# Side-chain changes in a minibinder against molybdenum cofactor guanylyltransferase

The target was molybdenum cofactor guanylyltransferase from *Rhizobium rhizogenes*.

Target sequence: MPGFIADPAEVPPFLLAGGRSSRMGVNKAFVSLGGEKLLTRIATRIGQRQTIPVALNADADWPDTEGLPLVPDTIPGKLGPLAGVLTAMRYTATHHPHASHLVTVPIDSPFFPIDLVAQLAEPIEGRNDIAIATSLGRDHPVFGLWPVSIADDLESWLLADEKRRVRDFLARHLVRTVDFPTIETAIGPLDPFFNINRPDDLIDAEKWLAALERTP

Starting binder sequence: RRRNNRRLTRDQLFFIGLIVEDLEAEGADFRSTDPATQRRNRRRLRPYFTDLDDFEAFIDQLYP

Computed backbone of the complex, before any changes:
């Protein structure tokens, strides 16, 4: 039987850059890895199997979108990554009204599986189901497949005058977790959701990239 | 307050430095003492920063 999402290539893809931490002083998306900006690398990686163009969720004054549609948050106040997910839901409802779901990825994890969207789509059984990636015993909700249908609930949740944790929102919904194995490389196992937050992470990412290029 | 006294962390300066190096490879001259060039460099750098206080702190270090 085909799954609820008949063609994962038609799931609209979004890059989440709007809620990023200021701890690094600059936008990580413009930091280079292997001679290529993270934004370019990640946009290419998520977009190469999709028939719908990648959209960028970021502030309206983003300096160089590289031709990606820019979709700023609809709720002011920098309410975290779920604000970007809501933005993606509203954009999808308007611009891709036949899509039941959209997919999000962050701009700081360059090694996620090329088949991420197909894998996240597989356990979806209904219009309201959420899917998120896991690896090495950790949830990665920013790598998520999100139903458009729950946008009003998410908006109400975000607008409540309280601290909102992603885990607390997910607990209100049916969430499918998809576990991804490590990637074997010449220098050891790589977490496909490895992310770059500190200088040592970038140094390590260069080593992983070189190892992946040598792996037959 | 007239000047931003925020101190940039070592990690912040590392990533800022990478952006500056990329822009210098594209022809920017951040060592210039020419005020018009410094104003242009300020406008060129602003969009890469996520926090205004961090941006102003870096500019103050760059052009005291």
């Amino acid at each position: 039987m085909p799954g609820f999402i008949a063609d994962p290539a038609e799931v609209p893809p979004f890059l989440l850059a709007g809620g990023r931490s200021s701890r690094m002083g600059v936008n990580k998306a413009f930091v280079s890895l292997g001679g290529e900006k993270l934004l370019t690398r990640i946009a290419t990686r998520i977009g190469q199997r999709q028939t719908i163009p990648v959209a960028l969720n970021a502030d309206a004054d983003w300096p160089d979108t590289e031709g990606l549609p820019l979709v700023p948050d609809t709720i002011p106040g920098k309410l975290g990554p779920l604000a970007g997910v809501l933005t993606a839901m509203r954009y999808t409802a308007t611009h891709h009204p036949h899509a039941s779901h959209l997919v999000t990825v962050p701009i700081d994890s360059p090694f996620f599986p090329i088949d991420l969207v197909a894998q996240l789509a597989e356990p979806i059984e209904g219009r309201n189901d959420i899917a998120i990636a896991t690896s090495l015993g950790r949830d990665h909700p920013v790598f998520g497949l999100w139903p458009v249908s729950i946008a009003d609930d998410l908006e109400s949740w975000l607008l409540a005058d309280e601290k909102r944790r992603v885990r607390d929102f997910l607990a209100r919904h049916l969430v499918r977790t998809v576990d991804f194995p490590t990637i074997e490389t010449a220098i050891g196992p790589l977490d496909p959701f490895f992310n770059i937050n500190r200088p040592d992470d970038l140094i390590d990412a260069e080593k992983w990239l070189a190892a992946l290029e040598r792996t037959p | 307050r007239r000047r931003n006294n925020r101190r940039l962390t070592r990690d912040q300066l590392f990533f800022i430095g990478l952006i500056v190096e990329d822009l210098e490879a594209e022809g920017a001259d951040f060592r210039s003492t020419d005020p018009a060039t410094q104003r242009r460099n300020r406008r060129r750098l602003r969009p890469y920063f996520t926090d205004l206080d961090d941006f102003e702190a870096f500019i103050d270090q760059l052009y005291p």

All structures and binding effects described here were computed rather than measured, and they may be mistaken.

## The first and third helices

The first mutant carried I19→F in the binder's first helix, where isoleucine lay against target V26 and F30. It came out behind the starting design in the prediction. It could not be placed reliably on the target, so no contacts were available to explain the loss.

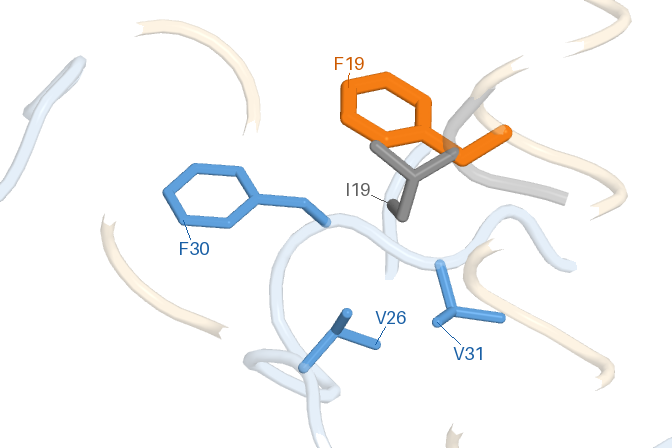
I19→F overlaid on the earlier design's pose near target V26, F30 and V31, with the old side chain gray, the new one orange and target residues blue. In every panel, a dashed line is a polar contact in that particular model; the description keeps to bonds found in a majority of the models.

D11→G removed a binder side chain that formed a salt bridge with target R198 and rested on P199. The result was a predicted loss, with an uncertain binding position. Glycine offers no charge and tends to loosen helices, and either could have contributed.

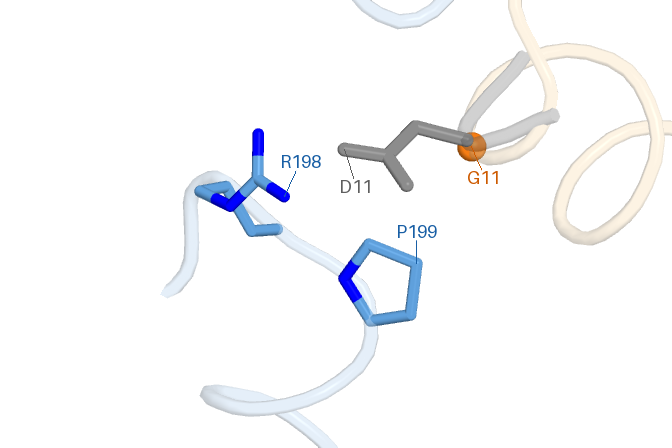
D11→G overlaid on the earlier pose, beside target R198 and P199.

In the binder's third helix, D54→V replaced an aspartate that only grazed target S22 and G25. This brought a large predicted gain, and the mutant became the current lead. Valine itself merely brushed target M24 and G25, but binder Q12 gained a hydrogen bond to the backbone of M24, and binder T50 and D51 to that of G25. Binder Q12 and I19 eased away from target G25 and V26, respectively. Removing the charge may have let the binder's loop settle against the target's backbone.

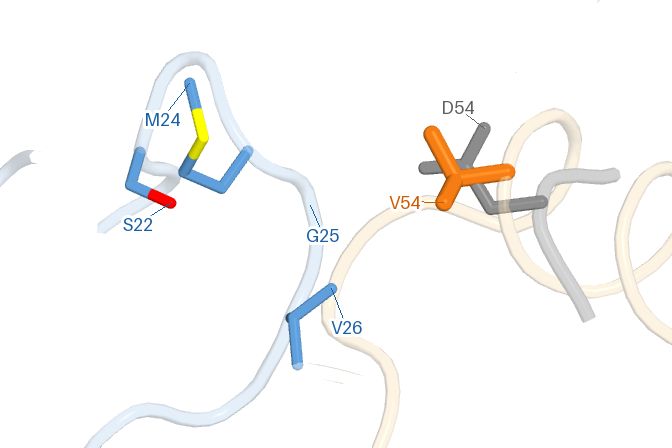
D54→V with target S22, M24, G25 and V26.

D11→M was made in the current lead, where the aspartate paired with target R198 and touched M24 and P199. The mutant fell behind in the prediction. Methionine reached the same residues but made no salt bridge, suggesting that packing could not replace the charge.

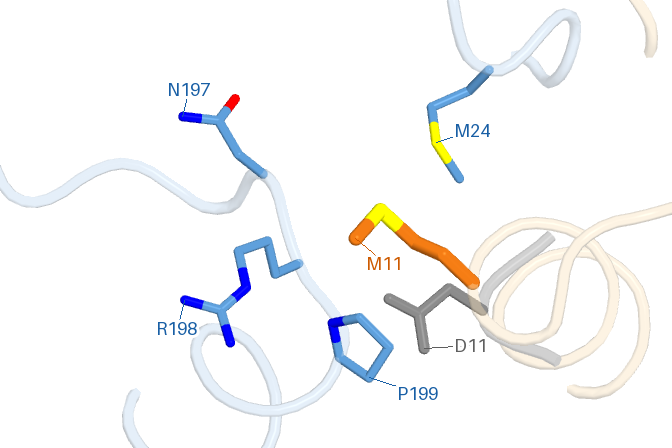
D11→M with target M24, N197, R198 and P199.

The next mutant combined F15→L and I16→T. Binder F15 nestled among target M24, V31, N197, R198, P199 and L202, while I16 leaned on target V26. A large predicted loss followed, with no dependable model of the complex. Both changes reduced nonpolar surface, a likely cause, although their effects could not be separated.

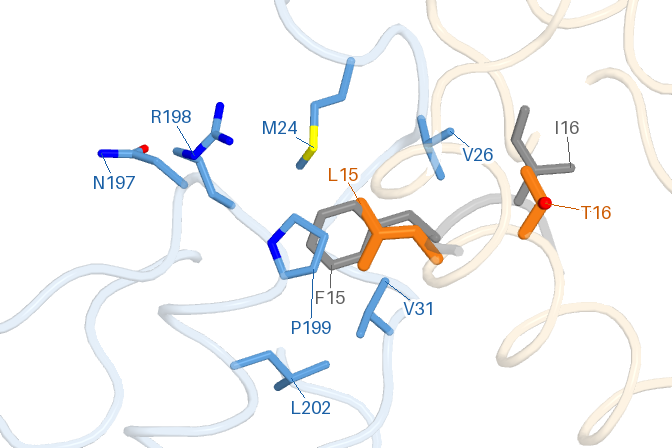
F15→L and I16→T with target M24, V26, V31, N197, R198, P199 and L202.

## The binder's loop and the hydrophobic patch

T50→D altered a binder loop residue that touched target N27 and hydrogen-bonded to the backbone of G25 through both its own backbone and its hydroxyl. The prediction put it behind the current lead. Aspartate kept the bond between backbones, lay against target G25 and bonded to the backbone of V26. Apparently these contacts did not make up for threonine's fit.

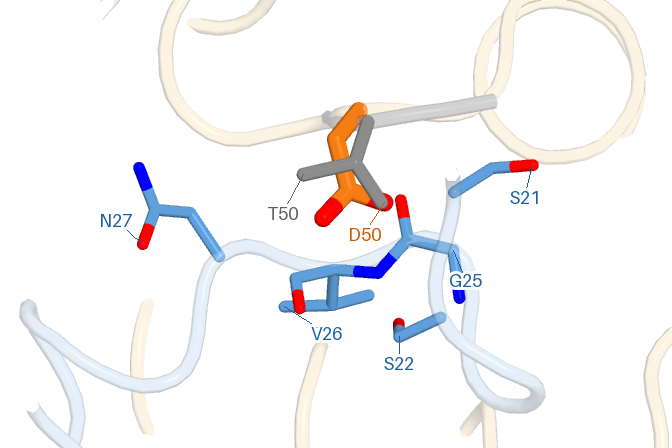
T50→D with target S21, S22, G25, V26 and N27.

P47→T and D51→S were made together. The proline, in the binder's second helix, touched target P63, and the aspartate lay against target G25, bonded backbone to backbone. The mutant came out about level in the prediction and was not kept. Both new residues preserved those contacts, though binder F15 lost touch with target N197. A bond made through the backbone can plausibly tolerate a different side chain.

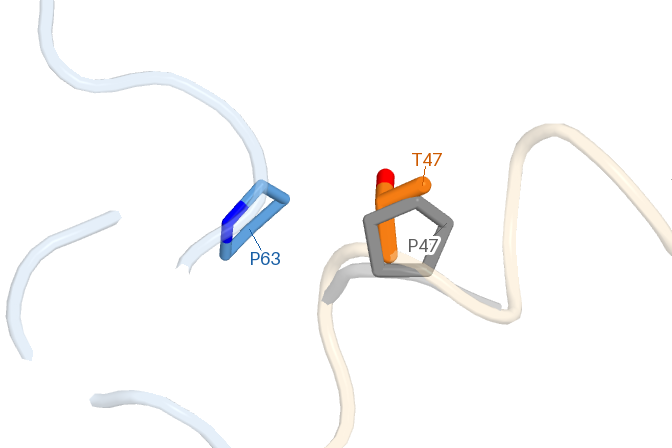
P47→T beside target P63, with the old binder overlaid on the new pose.

Another mutant joined F15→Y, in the patch around target M24, V31 and P199, with D51→K, next to target G25. It came out far behind in the prediction and had no reliable placement. A hydroxyl may have been costly in that largely nonpolar patch, but the charge reversal in the binder's loop could also have been responsible.

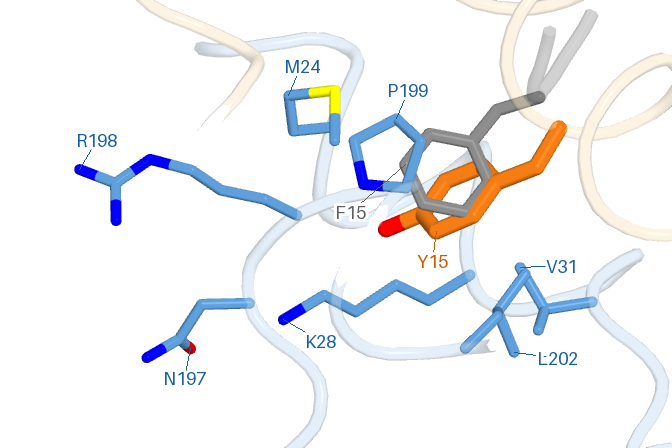
F15→Y with target M24, K28, V31, N197, R198, P199 and L202.

I19→S and V54→H changed two lightly engaged binder residues: I19 skimmed target V26, N27 and F30, and V54 skimmed target M24 and G25. The predicted loss was large, and the binding position was unresolved. One or both sites probably favored a nonpolar side chain despite making so little contact.

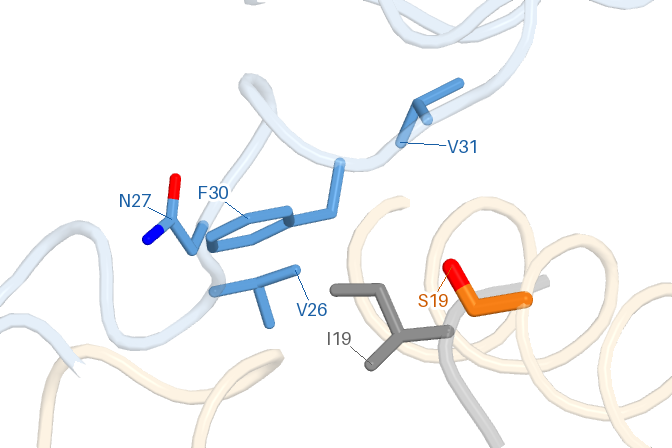
I19→S with target V26, N27, F30 and V31.

I19→F was then made with V54 present, again replacing the isoleucine that just reached target V26, N27 and F30. It came out ahead in the prediction and became the current lead. The ring pressed against target V26, F30 and V31, while binder F15 gave up its contact with target N197. The same change had been a predicted loss with D54, so the rearrangement that accompanied V54 may have opened room for the ring.

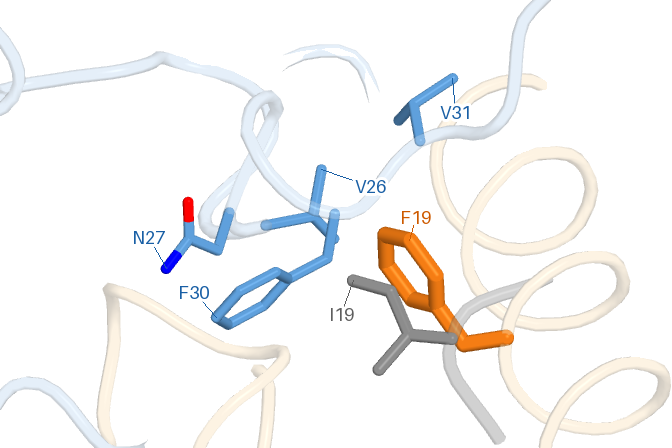
I19→F with target V26, N27, F30 and V31.

## The rim of the interface

L18→A was paired with Y48→R. Binder L18 made glancing contact with target L202, while Y48 lay on target F30 and shared a backbone hydrogen bond with N27. The pair gave a predicted gain, and both changes entered the current lead. A18 made no lasting contact, R48 kept the tyrosine's contacts, and binder P47 now reached target F30. That added packing may have helped, but R48 also sat near the like charge of target K37. The contacts did not clearly explain the gain, and neither change could be credited alone.

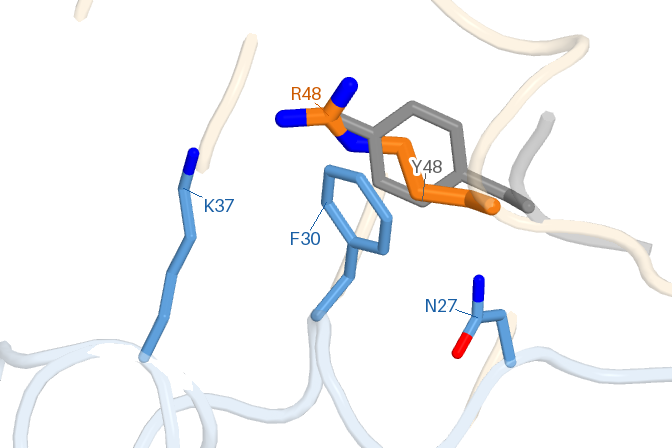
Y48→R with target N27, F30 and K37.

E21→R reversed the charge of a residue in the binder's first helix that had no consistent target contact. The prediction was essentially unchanged, and the lead kept E21. Arginine also stayed clear of the target, which probably explained the indifference.

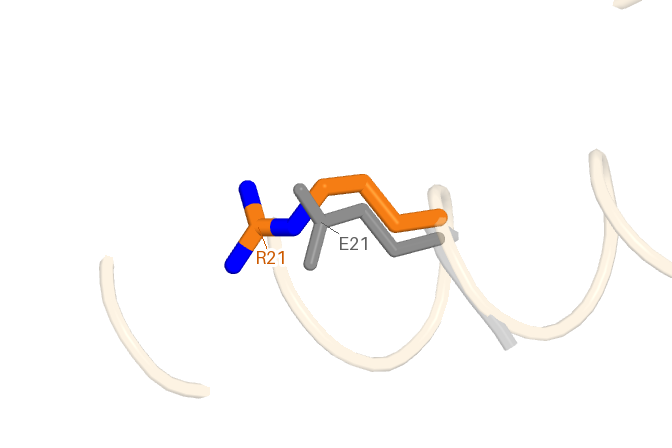
E21→R, with no target residue near enough to be drawn.

## Contacts around target G25 and P199

T50→S removed a methyl group from the binder threonine that bonded to target G25 and touched N27. The mutant came out far behind in the prediction, without a trustworthy pose. Since serine retains a hydroxyl, threonine's branched shape probably mattered too, perhaps by orienting that group or supporting the loop.

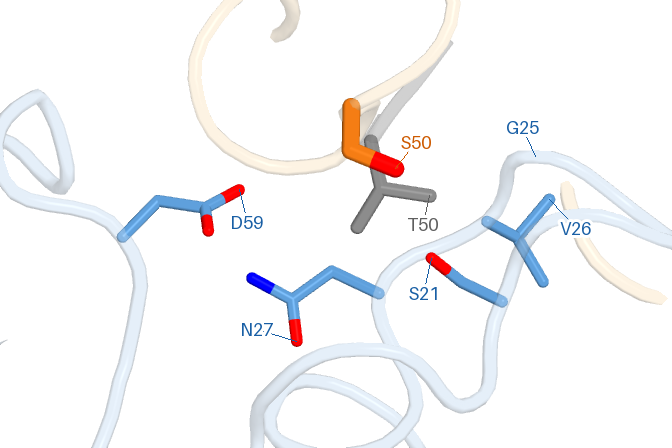
T50→S overlaid on the earlier pose, with target S21, G25, V26, N27 and D59.

D11→G and F14→L altered two binder residues resting on target P199. In the current lead, D11 no longer showed its salt bridge. Together the changes produced a large predicted loss, and no convincing complex emerged. Thinner cover over P199 or a looser helix could have been the cause, but the share due to F14→L was unknown.

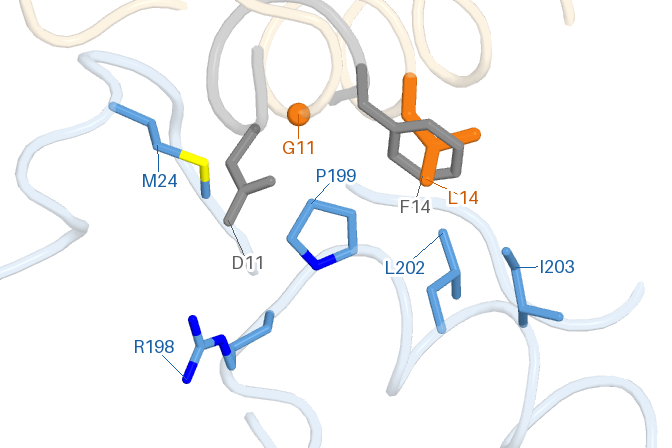
D11→G and F14→L with target M24, R198, P199, L202 and I203.

F19→Y was combined with T50→L. Binder F19 lay against target V26, F30 and V31, and T50 engaged target G25 and N27. This was a predicted loss, so the current lead stood. Tyrosine bonded to the backbone of target N27 and kept F30 and V31, but lost V26. Leucine packed along target G25, V26 and N27 and kept the backbone bond, but lacked threonine's hydroxyl bond. Either missing contact might have outweighed the new ones.

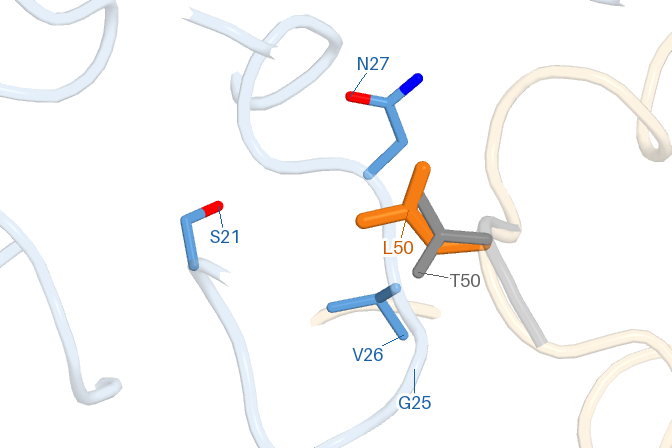
T50→L with target S21, G25, V26 and N27.

## The interface as a whole

The best design carried L18→A, I19→F, Y48→R and D54→V. It came out far ahead of the start in the prediction, with a confidently modelled interface.

Final binder sequence: RRRNNRRLTRDQLFFIGAFVEDLEAEGADFRSTDPATQRRNRRRLRPRFTDLDVFEAFIDQLYP

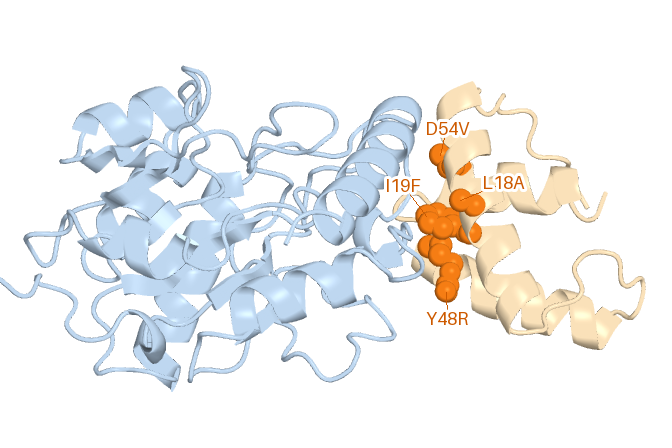
The final complex, with the target pale blue, the binder pale orange and side chains that differ from the start as orange spheres.

The predictions favored a nonpolar face on the binder's first helix. Phenylalanine at 15 covered the patch around target M24, V31 and P199, and phenylalanine at 19, once V54 was present, covered target V26, F30 and V31. Binder D11 and F14 rested on target P199, with aspartate preferred over glycine or methionine at 11. Binder Q12 and D22 added hydrogen bonds to target M24 and S32, though neither was varied.

They also favored close pairing with the target's loop backbone, through binder position 48 at target N27 and positions 50 and 51 at target G25. This worked best with threonine at 50 and valine rather than aspartate at 54, while positions 18, 21, 47, 48 and 51 each tolerated a substitution. The changes to avoid were replacing T50 or D11 and, on the less certain evidence of paired changes, making positions 14, 15, 16 or 19 smaller or more polar.